The binder covers a largely nonpolar surface on its target, a methylated-DNA--[protein]-cysteine S-methyltransferase from a Gemmatimonadota bacterium. The site combines helices and loops, with charged side chains among the hydrophobic ones.

Target sequence: MQEARHRQDWDDPSYAPRDPVTGLREHLESRYGEISWEPAETGRPLQALRRYFDGDVRAIDKLDVDPGGTEFQAEIWRRLRDIPAGATSTYGDLARSAGRPDAARAAGGAVGANPIPIVIPCHRIVGSNRTLTGFGGGLPRKKWLLEHEGALARTLL

Starting binder, an 86-residue minibinder: MSSLEEIIEILADPDDSPRAQNAKILKVASYAAMQPNKRAARRLIRALQRAHREGKVRIPEEIAEYLEELLELIDEMPDFLFPDDR

The binder's helix 2 runs across the target's P45, D64 to D66 and P115 to V119. Its helix 4 lies against the target's L46, L49 and R50, and the loop that follows reaches F53, R141 and W144. All structures and binding effects here are model predictions, not experimental findings. Each mutant is built on the best design so far, the current lead, and compared with it.

## Position 23

What does A23K do in the binder's helix 2? The mutant ranks far worse. The alanine only grazes the target's V65, D66, P67 and I116, and with lysine the complex cannot be modelled reliably. Although D66 offers an opposite charge, there is probably too little room for a long side chain.

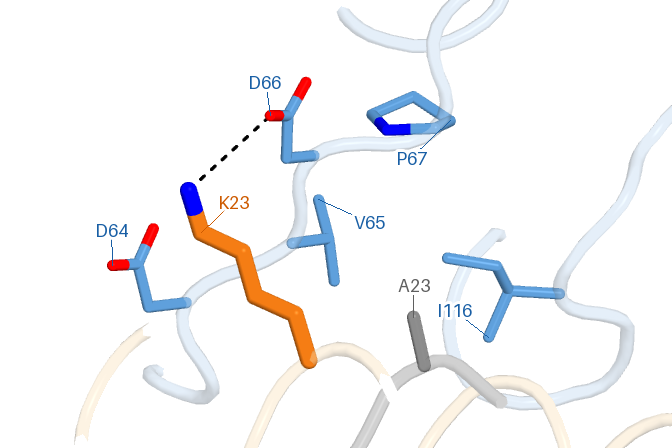
A23K beside the target's V65, D66, P67 and I116, with the old side chain gray, the new one orange and target residues blue. Only one of the repeated predictions is pictured each time, with dashes for its possible hydrogen bonds; the description keeps to bonds found in a majority of the models.

## Positions 27 and 66

How does K27Y+Y66Q fare? The calculation favors it, and it becomes the current lead. Binder Y27 keeps the lysine's contact with the target's P115 but not with I116; an aromatic ring generally suits a proline surface. Binder Q66 gives up the tyrosine's hydrogen bond to the target's G43 backbone and only skims R44 to L46. Meanwhile, binder S30 gains a hydrogen bond to the target's P117 backbone, and binder L70 meets the target's L46. Neither substitution can take sole credit.

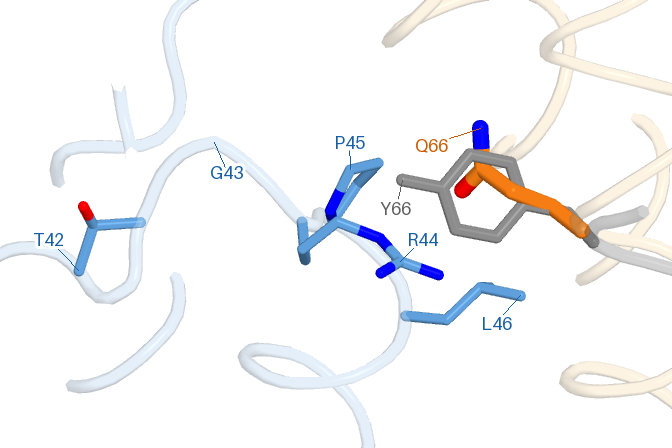
Y66Q with the target's T42 to L46.

## Positions 20 and 23

What follows from A20V+A23G in helix 2? Predicted affinity decreases. Binder residue 20 just brushes the target's D66 as either alanine or valine, while G23 loses the alanine's packing against the target's P67. Binder R19 also loses its salt bridge to D66. Glycine removes a methyl group and tends to loosen helices, making it the likelier cause, though the pair is not separated.

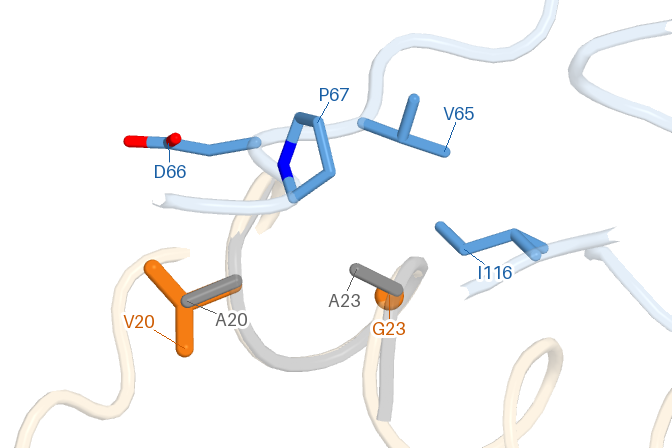
A20V+A23G near the target's V65, D66, P67 and I116.

## Positions 19 and 35

What happens with R19F+Q35H? It is strongly disfavored, and no dependable binding arrangement emerges. In the current lead, binder R19 forms salt bridges with the target's D64 and D66 and hydrogen-bonds to the V65 backbone. Phenylalanine can supply neither side-chain interaction. Binder Q35, just past helix 2, bonds to the target's R141 through its backbone, so losing the arginine is the more plausible explanation.

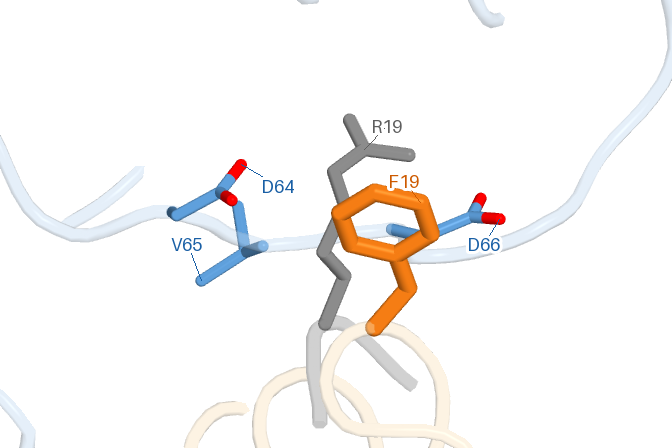
R19F with the target's D64, V65 and D66.

## Positions 66 and 73

Where does Q66L+L73A, in helix 4, rank? Far below the current lead, with the binder's placement left uncertain. Binder L73 rests against the target's L49 and R50, and alanine probably leaves a gap there. Binder Q66 has only glancing contacts with the target's R44 to L46, so the part played by its replacement is unclear.

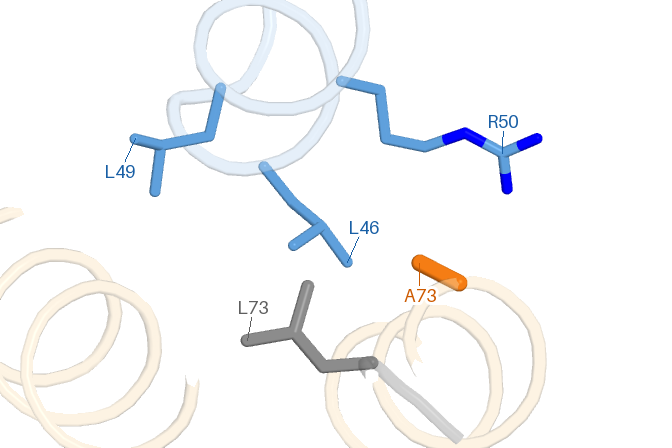
L73A beside the target's L46, L49 and R50.

## Position 29

How does the calculation treat A29W in helix 2? It disfavors the mutant. The alanine scarcely reaches the target's L46 and L49, whereas tryptophan presses against L49, P117 and I118. The binder shifts, gaining contacts that include a salt bridge from its E72 to the target's R50, but its R19 loses both packing and a hydrogen bond with the target's V65. The added bulk seems to disturb more than it contributes.

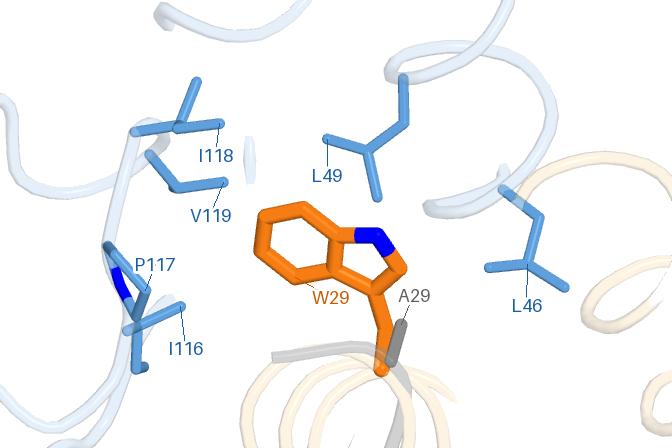
A29W among the target's L46, L49 and I116 to V119.

## Positions 29 and 30

What about A29K+S30M, at neighboring helix 2 positions? Predicted affinity drops sharply, and the model finds no convincing complex. Binder A29 faces the target's L46 and L49, while binder S30 nestles against the target's P117 and hydrogen-bonds to its backbone. Lysine would bring charge to a nonpolar patch, and methionine would replace the hydroxyl with bulk. Either could be responsible.

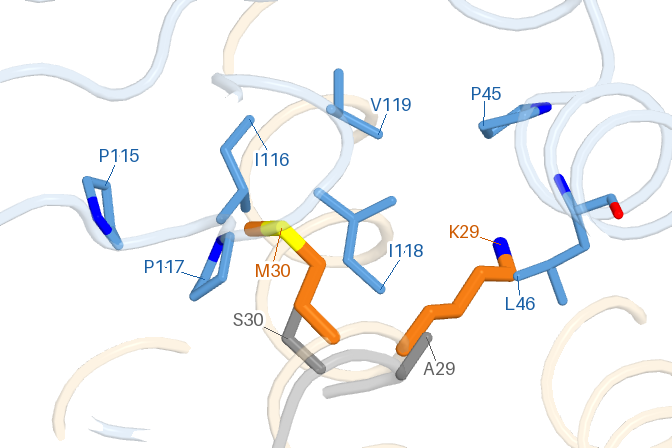
A29K+S30M with the target's P45, L46 and P115 to V119.

## Positions 73 and 78

How does L73A+P78D compare? It ranks much worse, without a trustworthy bound structure. Alanine again shortens the binder side chain that covers the target's L49 and R50. Binder P78, in the loop after helix 4, lies against the target's F53 and W144, aromatic surfaces poorly suited to aspartate. Both L73A mutants fare badly, which casts suspicion on that substitution without isolating it.

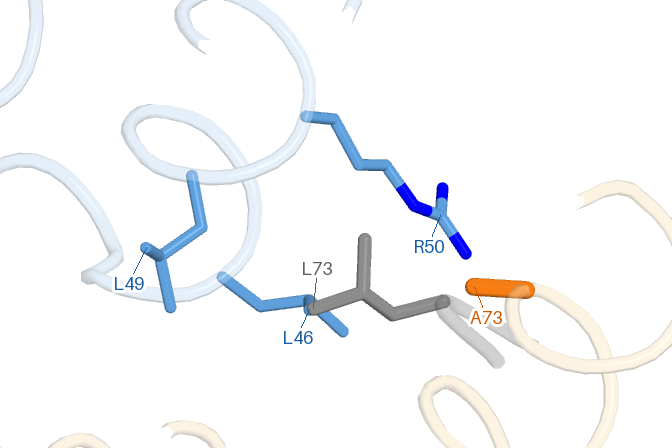
L73A with the target's L46, L49 and R50.

## Positions 27 and 81

What is the effect of Y27L+L81P? The calculation heavily disfavors it. Binder L27 keeps only a faint contact with the target's P115. In the binder's tail loop, L81 meets the target's F53 and W144 and makes a backbone hydrogen bond to R141, but P81 makes no lasting contact. Binder R19 also loses some of its hold on the target's D64 and V65. Proline's short ring and restricted backbone may explain much of the loss, though Y27L could contribute.

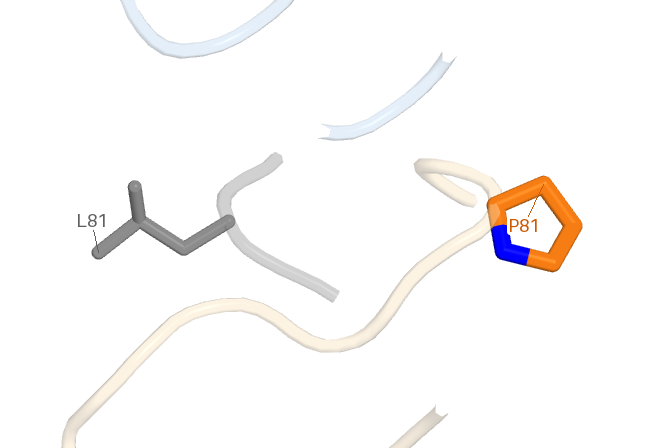
L81P, with no target residue near enough to be drawn.

## Position 25

What does I25W do in helix 2? Predicted affinity falls steeply. Isoleucine fits against the target's P45 and L46, whereas the tryptophan mutant cannot be placed with confidence. Both side chains are hydrophobic, so size or shape is the likely problem.

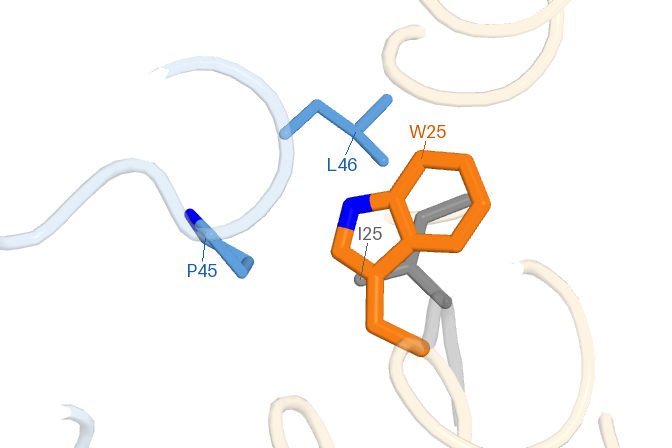
I25W beside the target's P45 and L46.

## Positions 34 and 35

How does M34F+Q35M fare at the end of helix 2? It ranks better and takes over as the current lead. Binder F34 retains the methionine's contacts with the target's G137 and R141 and extends to P117, F135 and G136. Both binder positions keep their backbone hydrogen bonds to R141. A flat ring spreading over proline, phenylalanine and glycine is a plausible source of the gain, although Q35M may share in it.

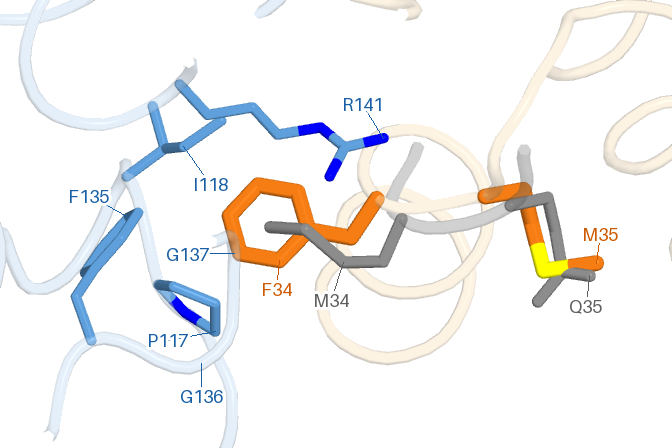
M34F+Q35M with the target's P117, I118, F135 to G137 and R141.

## Position 34

And F34P, at the same helix end? It ranks far worse, and no reliable complex is predicted. Proline removes the ring that covers the target's P117 and F135 to G137. It may also distort the binder backbone just where that bonds to the target's R141.

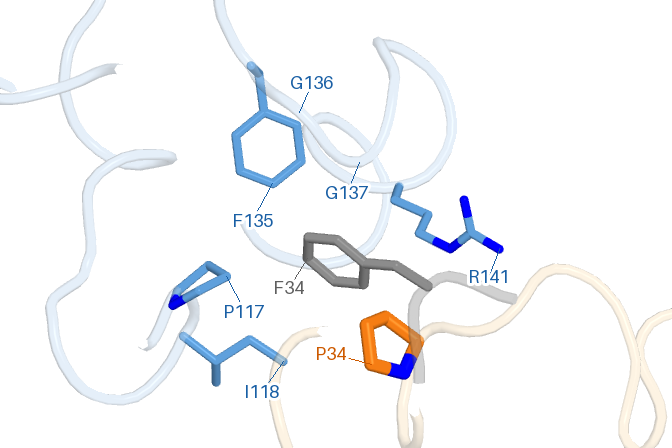
F34P near the target's P117, I118, F135 to G137 and R141.

## Position 73

What comes of L73F in helix 4? The mutant is strongly disfavored, and its position on the target is unresolved. Leucine fits against the target's L49 and R50, where a wider, rigid ring apparently does not. Together with the alanine mutants, this suggests a space closely matched to leucine.

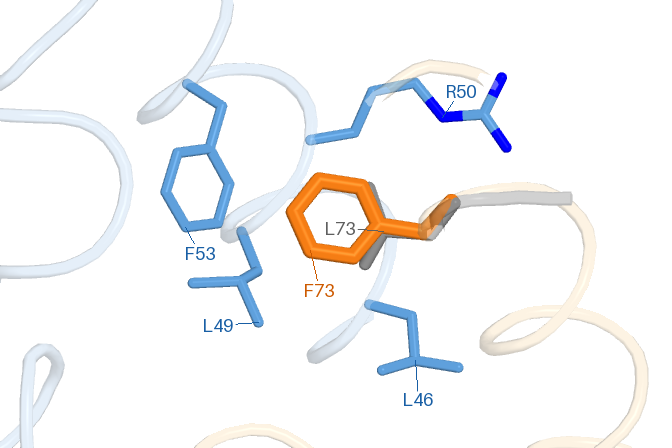
L73F among the target's L46, L49, R50 and F53.

## Positions 66 and 76

Where does Q66F+E76D leave helix 4? Predicted affinity decreases greatly, with no credible bound arrangement. Binder Q66 only skirts the target's P45 and L46, while binder E76 forms a salt bridge with the target's R50. Aspartate keeps the charge but has less reach. Bulk alone is a weak explanation at position 66, which holds tyrosine in the starting binder, so the contacts leave the cause open.

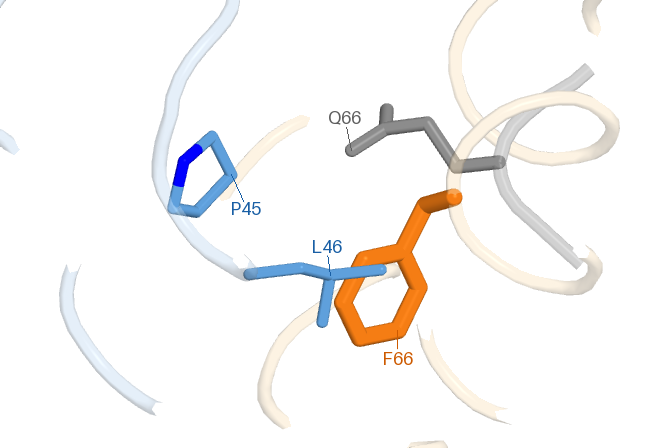
Q66F beside the target's P45 and L46.

## Positions 23 and 81

How is A23P+L81M judged? It ranks much worse. Binder M81 preserves the leucine's contacts with the target's F53, R141 and W144 and adds L145. Binder residue 23, however, moves from the target's P67 to P45, and binder R19 loses its salt bridge with the target's D64. Proline probably distorts helix 2, though the methionine is not tested alone.

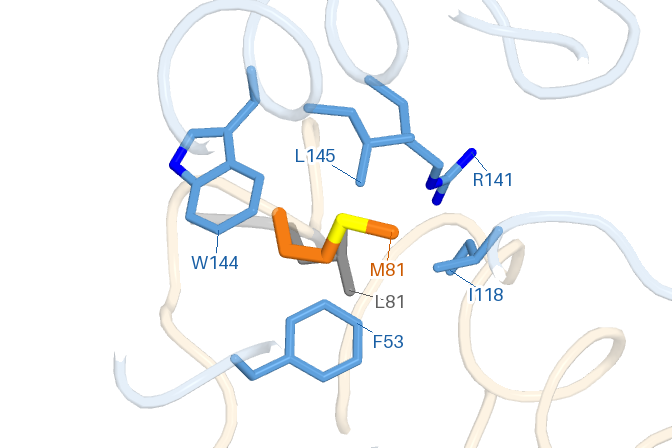
L81M with the target's F53, I118, R141, W144 and L145.

## Position 31

What does Y31Q change in helix 2? Predicted affinity increases, and this mutant is carried forward as the current lead. Neither tyrosine nor glutamine makes a persistent contact with the target, so the contacts do not explain the gain. An effect on the binder's own helix is possible.

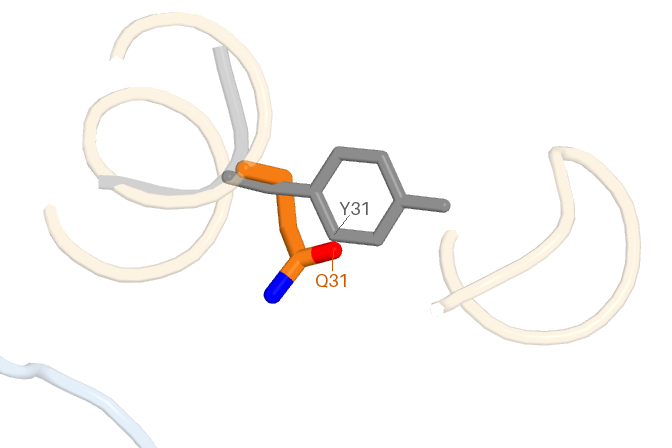
Y31Q, with no target residue close enough to be drawn.

## Positions 26 and 76

What results from L26A+E76D? The calculation disfavors the pair. Binder L26 sits among the target's P45, I116 and V119, while alanine only grazes P45, D64 and I116. Binder R19 also loses its contacts with the target's V65. Because binder D76 still forms the salt bridge to the target's R50, the lost hydrophobic packing at position 26 is the likelier cause.

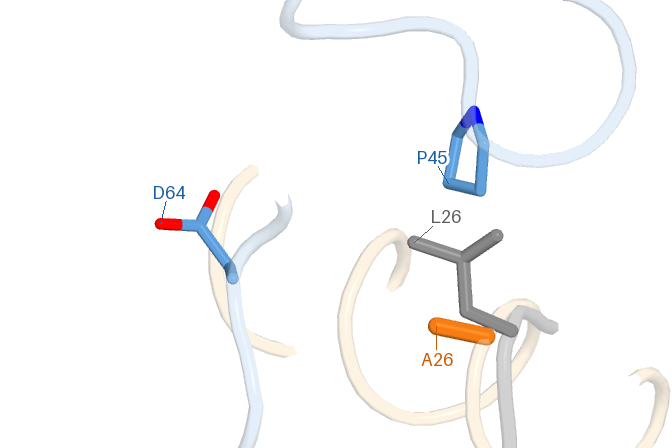
L26A near the target's P45 and D64.

## Positions 26 and 30

How does L26M+S30F rank? Far worse than the current lead. Binder M26 keeps the leucine's partners and adds the target's L46, L49 and L63. Binder F30 spreads beyond the serine's partner, the target's P117, to L49, I116, I118 and V119. Yet the binder shifts, and its P83 loses contact with the target's R141. As with A29W, extra bulk seems to displace the binder despite touching more of the target.

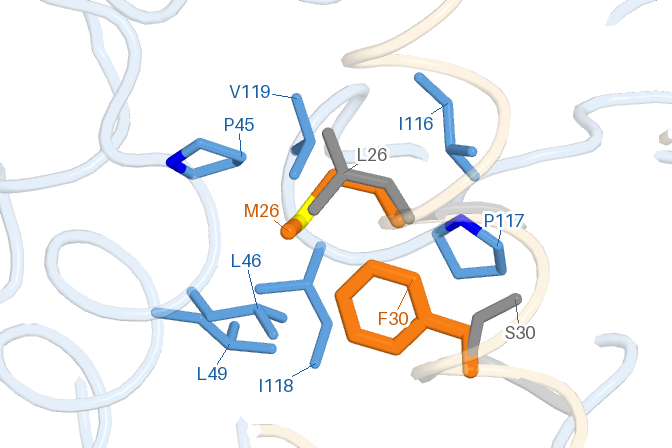
L26M+S30F among the target's P45, L46, L49 and I116 to V119.

## The best design

The best design overall carries K27Y+Y31Q+M34F+Q35M+Y66Q. It ranks far better than the starting binder, and its interface is predicted with confidence.

Final sequence: MSSLEEIIEILADPDDSPRAQNAKILYVASQAAFMPNKRAARRLIRALQRAHREGKVRIPEEIAEQLEELLELIDEMPDFLFPDDR

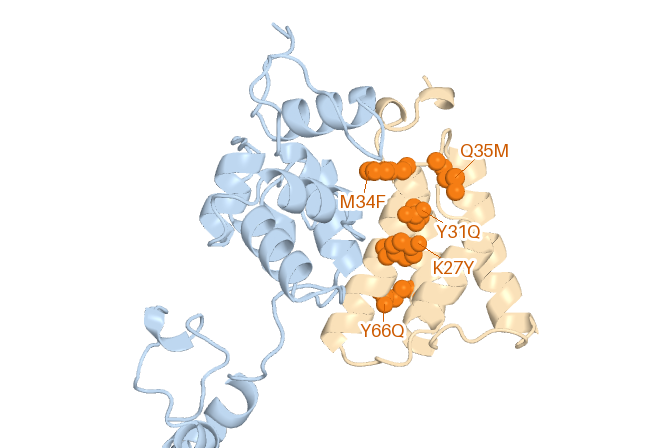
The whole final complex, with the target pale blue, the binder pale orange and side chains that differ from the start as orange spheres.

## What this target wants

The predictions favor an arginine at binder position 19, paired with the target's D64 and D66, and an acidic residue at 76 facing the target's R50. Between these polar contacts, they favor medium-sized aliphatic side chains: binder I25 and L26 against the target's P45 and its nonpolar neighbors, and binder L73 against the target's L49 and R50. Binder positions 23, 29 and 30 do best with small residues, namely alanine, alanine and serine.

Aromatic rings appear to suit binder position 34, over the target's P117 and F135 to G137, and position 27, against the target's P115, although each arrives with a second substitution. Glutamine is favored over tyrosine at binder position 31 for reasons the contacts do not show. In the tail, the favored designs keep binder P78 and L81 against the target's aromatic F53 and W144, and they retain backbone hydrogen bonds from binder positions 33 to 35 and 81 to the target's R141.

The predictions argue against bulky residues at binder positions 25, 29 and 73 and against lysine at 23. Mutants that enlarge 30, trim 26 or 73 to alanine, or introduce proline at 23, 34 or 81 also rank worse, though most carry another substitution. Added contacts appear to help only when the rest of the binder stays in place.